Nanobody replacements against a Roseovarius DUF3775 domain-containing protein

The nanobody covered a patch of charged helices and short loops on the target, a DUF3775 domain-containing protein from Roseovarius. All structures here were modelled, so every effect on binding is a prediction and none is a measurement.

Target sequence: MLEISNAKIAQVVLMVREGRRAAPELRGLFERMTEEEVLSLVVVMWIGRGSFQTDEIPEAVEEALGRDAPLIDYLMGTPHLSDHLENGADALGVRLTEDEDDLIRGG

Starting nanobody: QVQLVESGGGLVQAGGSLRLSCAASGFSVEDWPMYWYRQAPGKEREWVAAISWYGGIIEYADSVKGRFTISRDNAKNTVYLQMNSLKPEDTAVYYCYVRMRGSYWGQGTQVTVSA

The predicted pose of the binder on its target:
Amino acid sequence: MLEISNAKIAQVVLMVREGRRAAPELRGLFERMTEEEVLSLVVVMWIGRGSFQTDEIPEAVEEALGRDAPLIDYLMGTPHLSDHLENGADALGVRLTEDEDDLIRGG
Amino acid sequence: QVQLVESGGGLVQAGGSLRLSCAASGFSVEDWPMYWYRQAPGKEREWVAAISWYGGIIEYADSVKGRFTISRDNAKNTVYLQMNSLKPEDTAVYYCYVRMRGSYWGQGTQVTVSA
Repeated sequence: MLEISNAKIAQVVLMVREGRRAAPELRGLFERMTEEEVLSLVVVMWIGRGSFQTDEIPEAVEEALGRDAPLIDYLMGTPHLSDHLENGADALGVRLTEDEDDLIRGG
Repeated sequence: QVQLVESGGGLVQAGGSLRLSCAASGFSVEDWPMYWYRQAPGKEREWVAAISWYGGIIEYADSVKGRFTISRDNAKNTVYLQMNSLKPEDTAVYYCYVRMRGSYWGQGTQVTVSA
């Protein structure tokens, strides 16, 4: 089971969408998260990217646990991170609250 | 205001090369992940390449790896897509893209690869 709140996923999405200027705040947010929360973000992102299906969470968790590189740096460098997180949360039935309608319906 | 303007498209023979440019205004390309997408007639828009401000990370769709190179020139506020070894399957309208709070697309530039 994933260990991350909808609010934290939404906070990450919004910070990513502020670009480079939010990078110190985003890193600080990640560093205050538990290992389980950071790992959960990676899995949510992978589901949104299409690397794993929603019924493959145990497999995705095992893959994330096997990584030797720092997951925070991996997340910060992931292209399309905010879109993958949003899509992954949607696939898991987790709604991102604030701005969700704006993102879905465009601008 | 955020604006993206692509250029450099045209007609080219298979095996040829083109270099696309995306001139950005209203923001600095060094502060945002920048993307190229393309859309062939009757198909959905698909991601092609990304260049990140973080760690110099660059990624490509499998269909273009080894043939396309994304780069940027921060002084010119411009992102490039160097397309080599072009195939008829690469025929599409190519779009520059940035995701902020909203999604911003250029108007696109047509690339046509003839046999």

Numbering runs sequentially along each chain and follows no antibody scheme. At the start, the binder's CDR1 lay along target residues R17 to R20, while CDR2 reached A23, R27, D73, M76, G77 and P79. Binder Y35 and framework residues Y37 and W47 gathered around the target's H80, and R99 in CDR3 paired with the target's D83. Each mutant was compared with the parent, meaning the best design up to that point.

Mutant 1. Y35F in CDR1 with A50M in CDR2 ranked far lower than the parent. Y35 had packed against the target's P79 and H80 and hydrogen-bonded to the H80 backbone, while A50 had rested on P79. The mutant could not be placed reliably on the target. Phenylalanine lacks the hydroxyl for that bond, and methionine may have crowded the proline, but the two effects could not be separated.

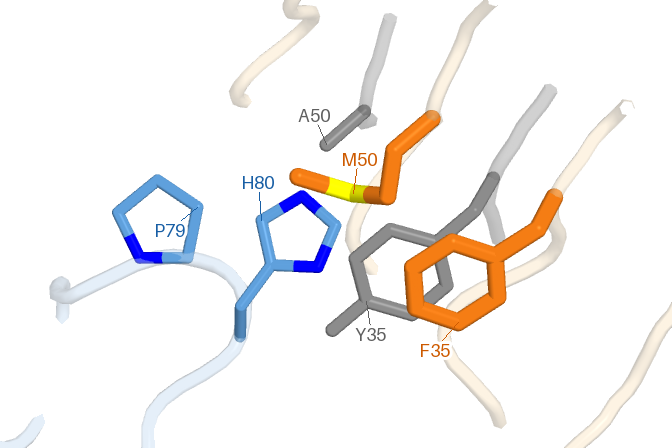
Y35F and A50M beside target P79 and H80, with old side chains in gray, new ones in orange and target residues in blue. In every panel, a dashed line is a polar contact in that particular model; only those that persist from model to model count as bonds in the text.

Mutant 2. D31Y in CDR1 and R99G in CDR3 were together predicted to diminish binding sharply. D31 had lain against the target's R20, their backbones hydrogen-bonded, and R99 had formed a salt bridge with D83 while packing on R17. No dependable pose emerged. Glycine cannot make that bridge, and tyrosine removed a negative charge beside R20, so either could have been responsible.

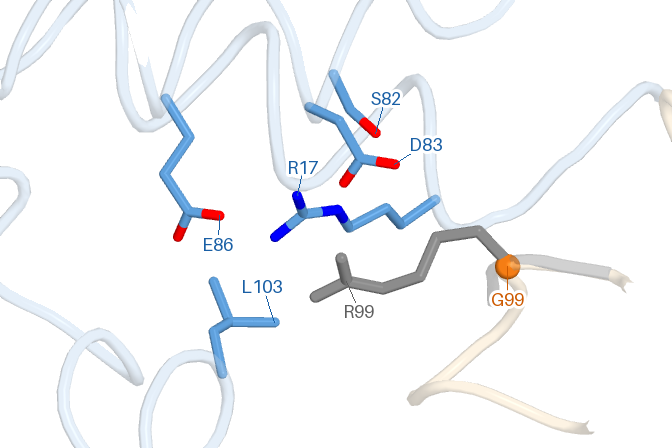
R99G laid onto the parent's pose, with target R17, S82, D83, E86 and L103.

Mutant 3. With Y97V in CDR3, the modelled interaction got much weaker. Y97 had only grazed the target's D83, yet the valine mutant had no well-defined position on the target. So light a contact did not explain the loss.

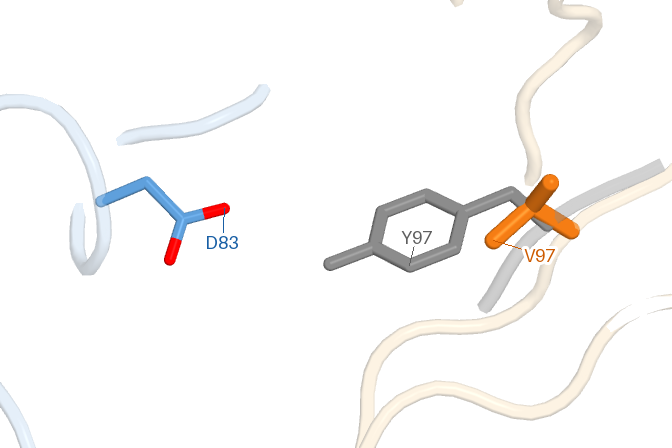
Y97V near target D83.

Mutant 4. M100L, also in CDR3, ranked far lower. The methionine had just brushed the target's R17, and with leucine the complex became uncertain. Branching might have disturbed the loop, but the contacts offered no clear cause.

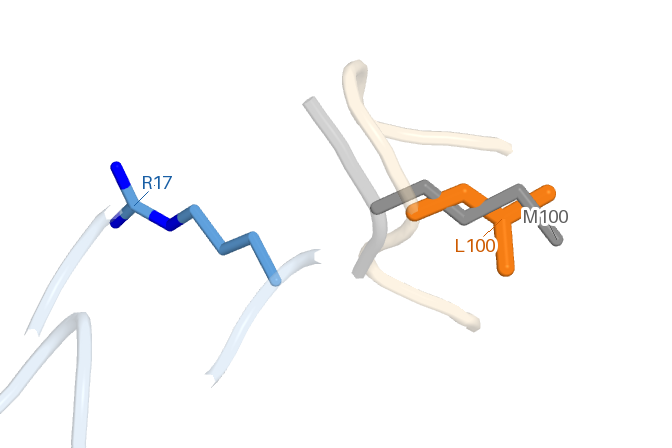
M100L near target R17.

Mutant 5. G55R in CDR2 was predicted to boost binding. Glycine had made no consistent contact, whereas arginine lay against the target's D73 and formed a salt bridge with it. That new pairing apparently outweighed the nearby positive charge of the target's R27. This mutant became the parent.

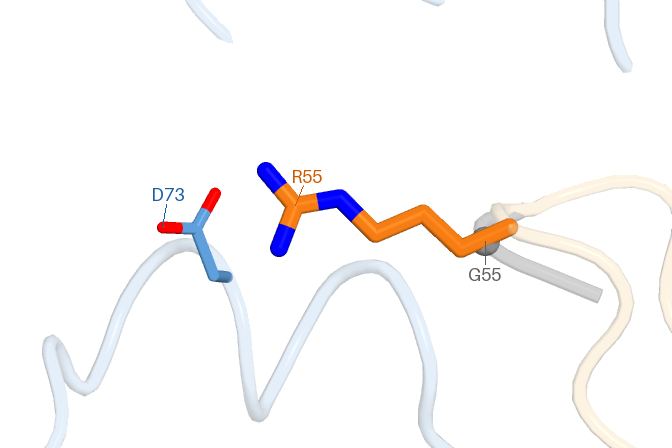
G55R beside target D73.

Mutant 6. Combining Y54V and E59V in CDR2 made the modelled interaction far weaker. Y54 had hydrogen-bonded to the target's R27 and D73 and covered M76 and G77, and E59 had packed on P79. The mutant's placement was unreliable. Valine is probably too short to span the surface beneath the ring, although E59V may also have contributed.

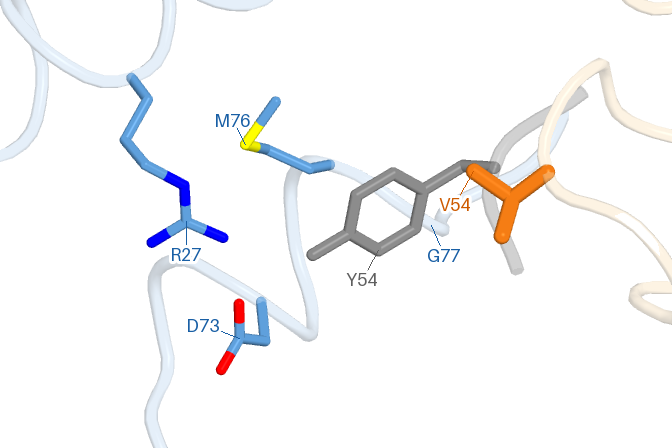
Y54V laid onto the parent's pose, with target R27, D73, M76 and G77.

Mutant 7. Y54E with Y97S ranked far below the parent. Glutamate lost the tyrosine's hydrogen bonds and packing, and merely skimmed the target's A23, R27 and M76. Serine lost the hydrogen bond that Y97 made to D83 in this parent. Binder W53 gained packing on G19, evidently too little to compensate. An acid near D73 seemed a poor substitute for a ring, but neither replacement was tested alone.

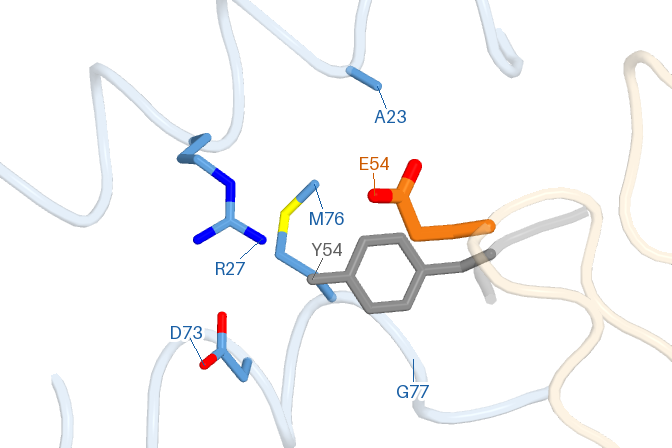
Y54E among target A23, R27, D73, M76 and G77.

Mutant 8. A large drop in binding was predicted for R101N in CDR3. The arginine had made only glancing contact with the target's R17 and E18, and the mutant gave no trustworthy pose. Losing a positive charge near E18 may have mattered, though these faint contacts left the result largely unexplained.

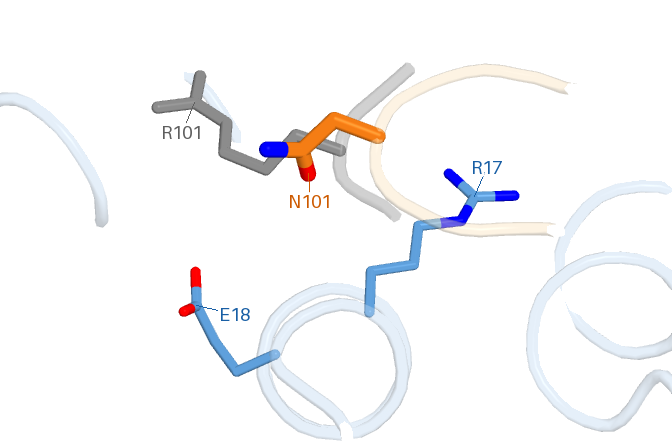
R101N near target R17 and E18.

Mutant 9. With W32F in CDR1 and Y97N in CDR3, the modelled interaction got stronger. Phenylalanine kept the packing on the target's E18 and G19 but left R17, and asparagine gave up the hydrogen bond to D83. Elsewhere, binder E30 gained a salt bridge with R20, W53 packed on G19, and R101 reached I104. The loops may have settled more favorably, though neither replacement could be credited alone. Both were carried into the new parent, showing that tyrosine was not required at position 97 in this setting.

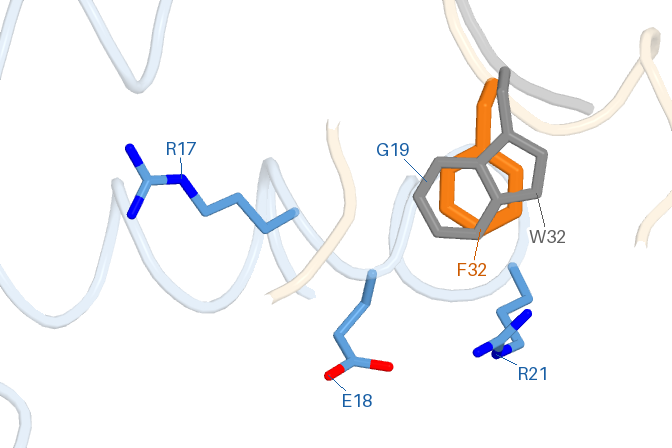
W32F beside target R17, E18, G19 and R21.

Mutant 10. The CDR3 pair R99Y and M100E ranked much lower. R99 had bridged to the target's D83 and packed on R17, which M100 touched only lightly. The mutant did not settle into a reliable complex. Removing a positive charge and adding a negative one probably suited the surface around D83 poorly.

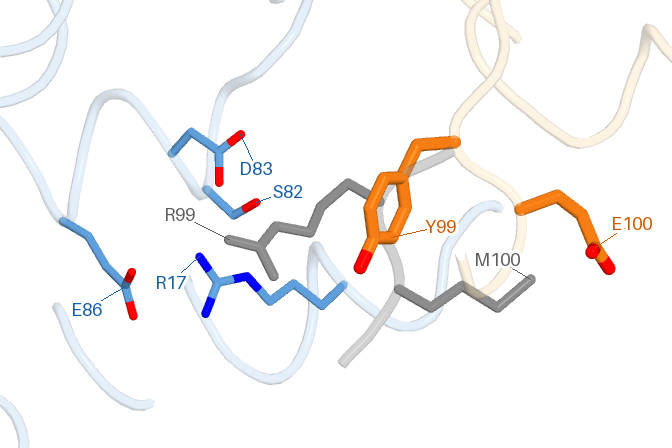
R99Y and M100E with target R17, S82, D83 and E86.

Mutant 11. E30D and Y35V, both in CDR1, were predicted to diminish binding. D30 preserved the backbone hydrogen bond and salt bridge to the target's R20. V35 still touched H80 but lost P79 and the bond to the H80 backbone. Binder D31 gained packing on R20, S52 met P79, and E59 bridged to the target's R49. Against that, W47 left H80, R55 lost its bridge to D73, and R101 left I104. The pattern suggested a shifted binder, with Y35V the likelier but unproven cause.

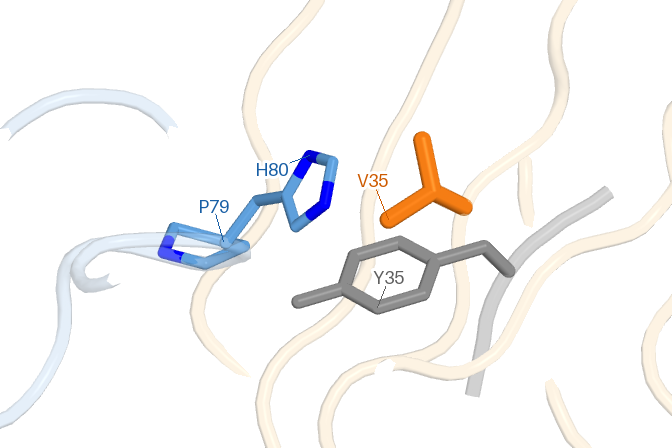
Y35V beside target P79 and H80.

Mutant 12. Y35D alone made the modelled interaction weaker. Aspartate packed on the target's H80 and hydrogen-bonded to it, but no longer reached P79, and binder W47 again lost H80. A polar bond to the histidine apparently could not replace the tyrosine's combination of broad packing and a backbone hydrogen bond.

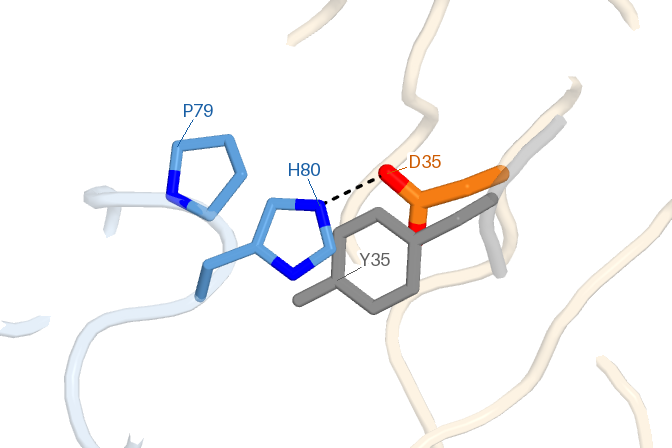
Y35D beside target P79 and H80.

Mutant 13. D31S ranked far lower. In this parent, D31 held the target's R20 through both a backbone hydrogen bond and a salt bridge, and with serine the pose became uncertain. Since serine could in principle keep the backbone bond, the missing negative charge was the likelier cause, consistent with the earlier mutant containing D31Y.

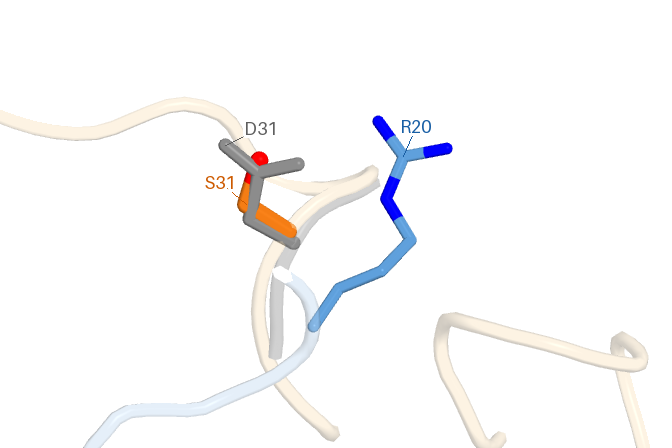
D31S laid onto the parent's pose, with target R20.

Mutant 14. For F32N with R99H, the modelled interaction got far weaker. F32 had covered the target's E18 and G19, while R99 had packed on R17 and paired with D83. No credible placement was found. Asparagine offers less packing surface, and histidine is shorter than arginine and mostly uncharged, so both could have contributed.

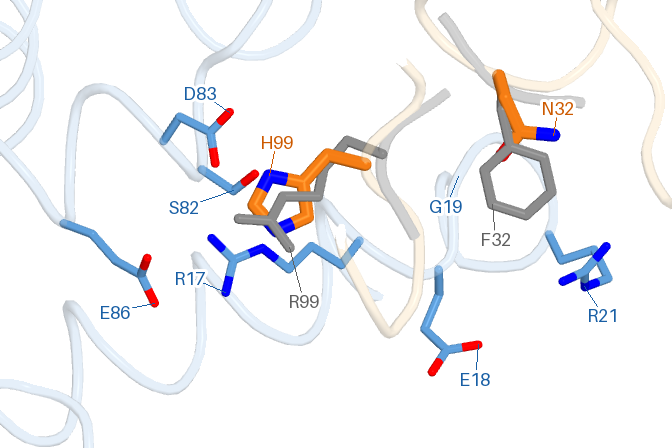
R99H and F32N with target R17, E18, G19, R21, S82, D83 and E86.

Mutant 15. W53Y and E59R in CDR2 were predicted to diminish binding greatly. W53 had spread across the target's G19, R20 and A23, and E59 had lain on P79. The mutant's binding position was left unresolved. The smaller ring or the reversed charge might have been at fault.

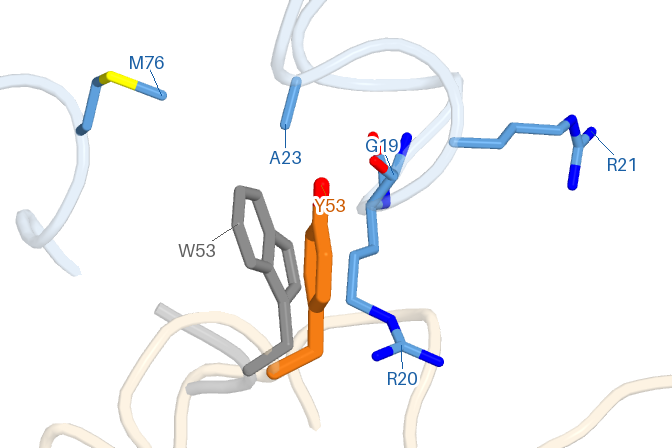
W53Y laid onto the parent's pose, with target G19, R20, R21, A23 and M76.

Mutant 16. R55K ranked about level with the parent. Lysine kept the salt bridge to the target's D73 and avoided the arginine's close approach to R27. Either long, positive side chain seemed to serve, and the parent retained R55.

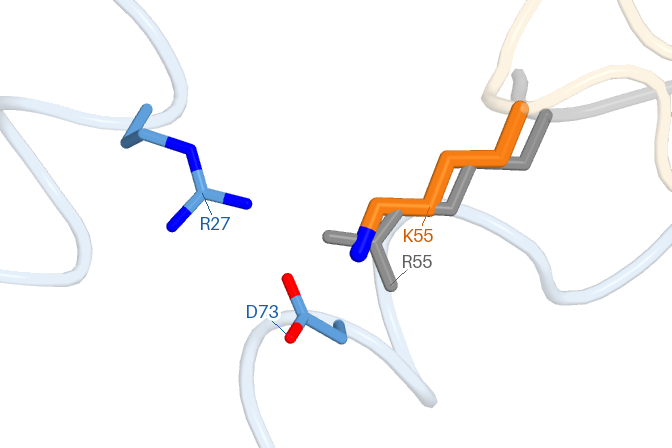
R55K with target R27 and D73.

Mutant 17. Y54F left predicted binding essentially unchanged. Phenylalanine lost the hydrogen bonds to the target's R27 and D73 but kept the packing on D73, M76 and G77. The ring therefore appeared to matter more than its hydroxyl, in keeping with the lower ranking of the mutants containing valine or glutamate here. Y54 was retained.

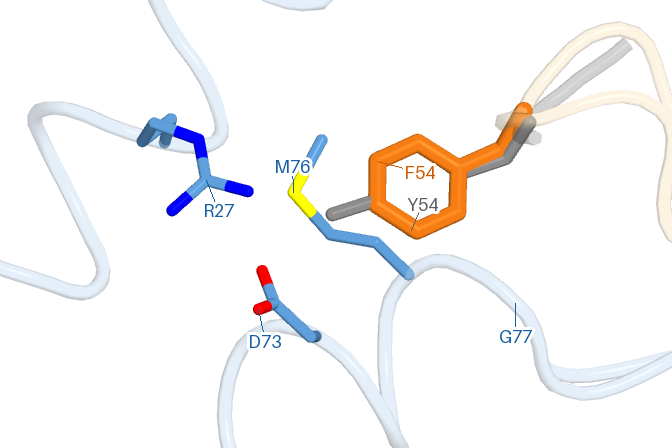
Y54F with target R27, D73, M76 and G77.

Mutant 18. S52M in CDR2 was predicted to boost binding. Serine had no lasting contact with the target, whereas methionine packed on P79. Its flexible, nonpolar side chain probably covered more of the proline ring, and the replacement was kept.

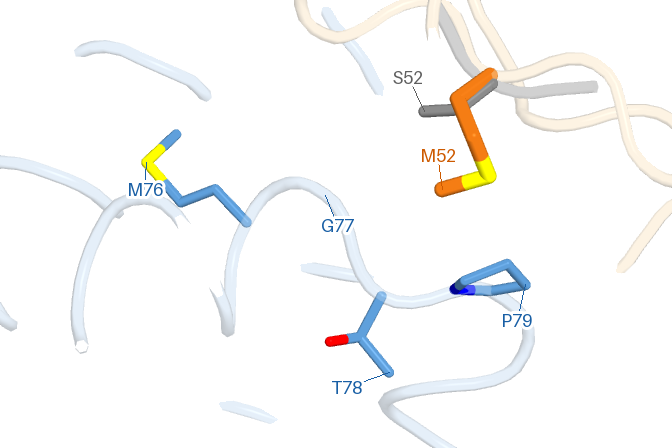
S52M with target M76, G77, T78 and P79.

This last mutant was the best overall. It carried W32F, S52M, G55R and Y97N, ranked far higher than the starting nanobody, and had a confidently modelled interface.

Final nanobody: QVQLVESGGGLVQAGGSLRLSCAASGFSVEDFPMYWYRQAPGKEREWVAAIMWYRGIIEYADSVKGRFTISRDNAKNTVYLQMNSLKPEDTAVYYCNVRMRGSYWGQGTQVTVSA

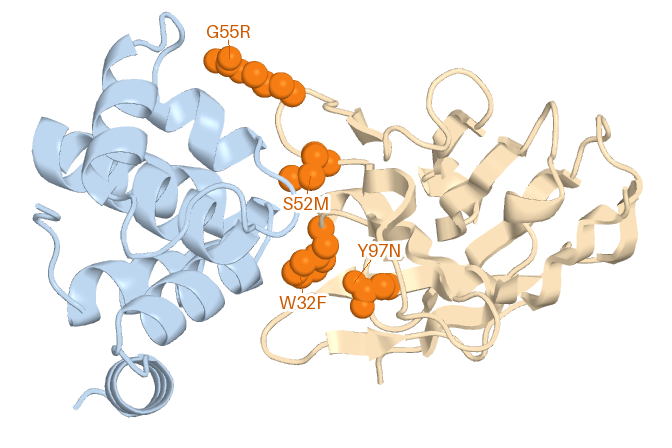
The final complex, with the target in pale blue, the binder in pale orange and side chains that differ from the start as orange spheres.

The predictions favored close packing around the target's P79 and H80, with tyrosine at binder position 35, methionine at 52, and Y37, W47, A50 and E59 in support. They also favored aromatic cover: phenylalanine at 32 over E18 and G19, tryptophan at 53 over G19, R20 and A23, and tyrosine or phenylalanine at 54 over M76 and G77. Complementary charges completed the site, with acids at 30 and 31 for R20, arginine or lysine at 55 for D73, and arginine at 99 for D83. The evidence for positions 32, 53 and 99 came only from paired replacements and was less certain.

The models argued against small side chains at 35 or 54 and against removing the charge at 31 or 99. They also discouraged treating lightly contacting CDR3 residues as free to change, since Y97V, M100L and R101N each caused a large predicted loss on its own.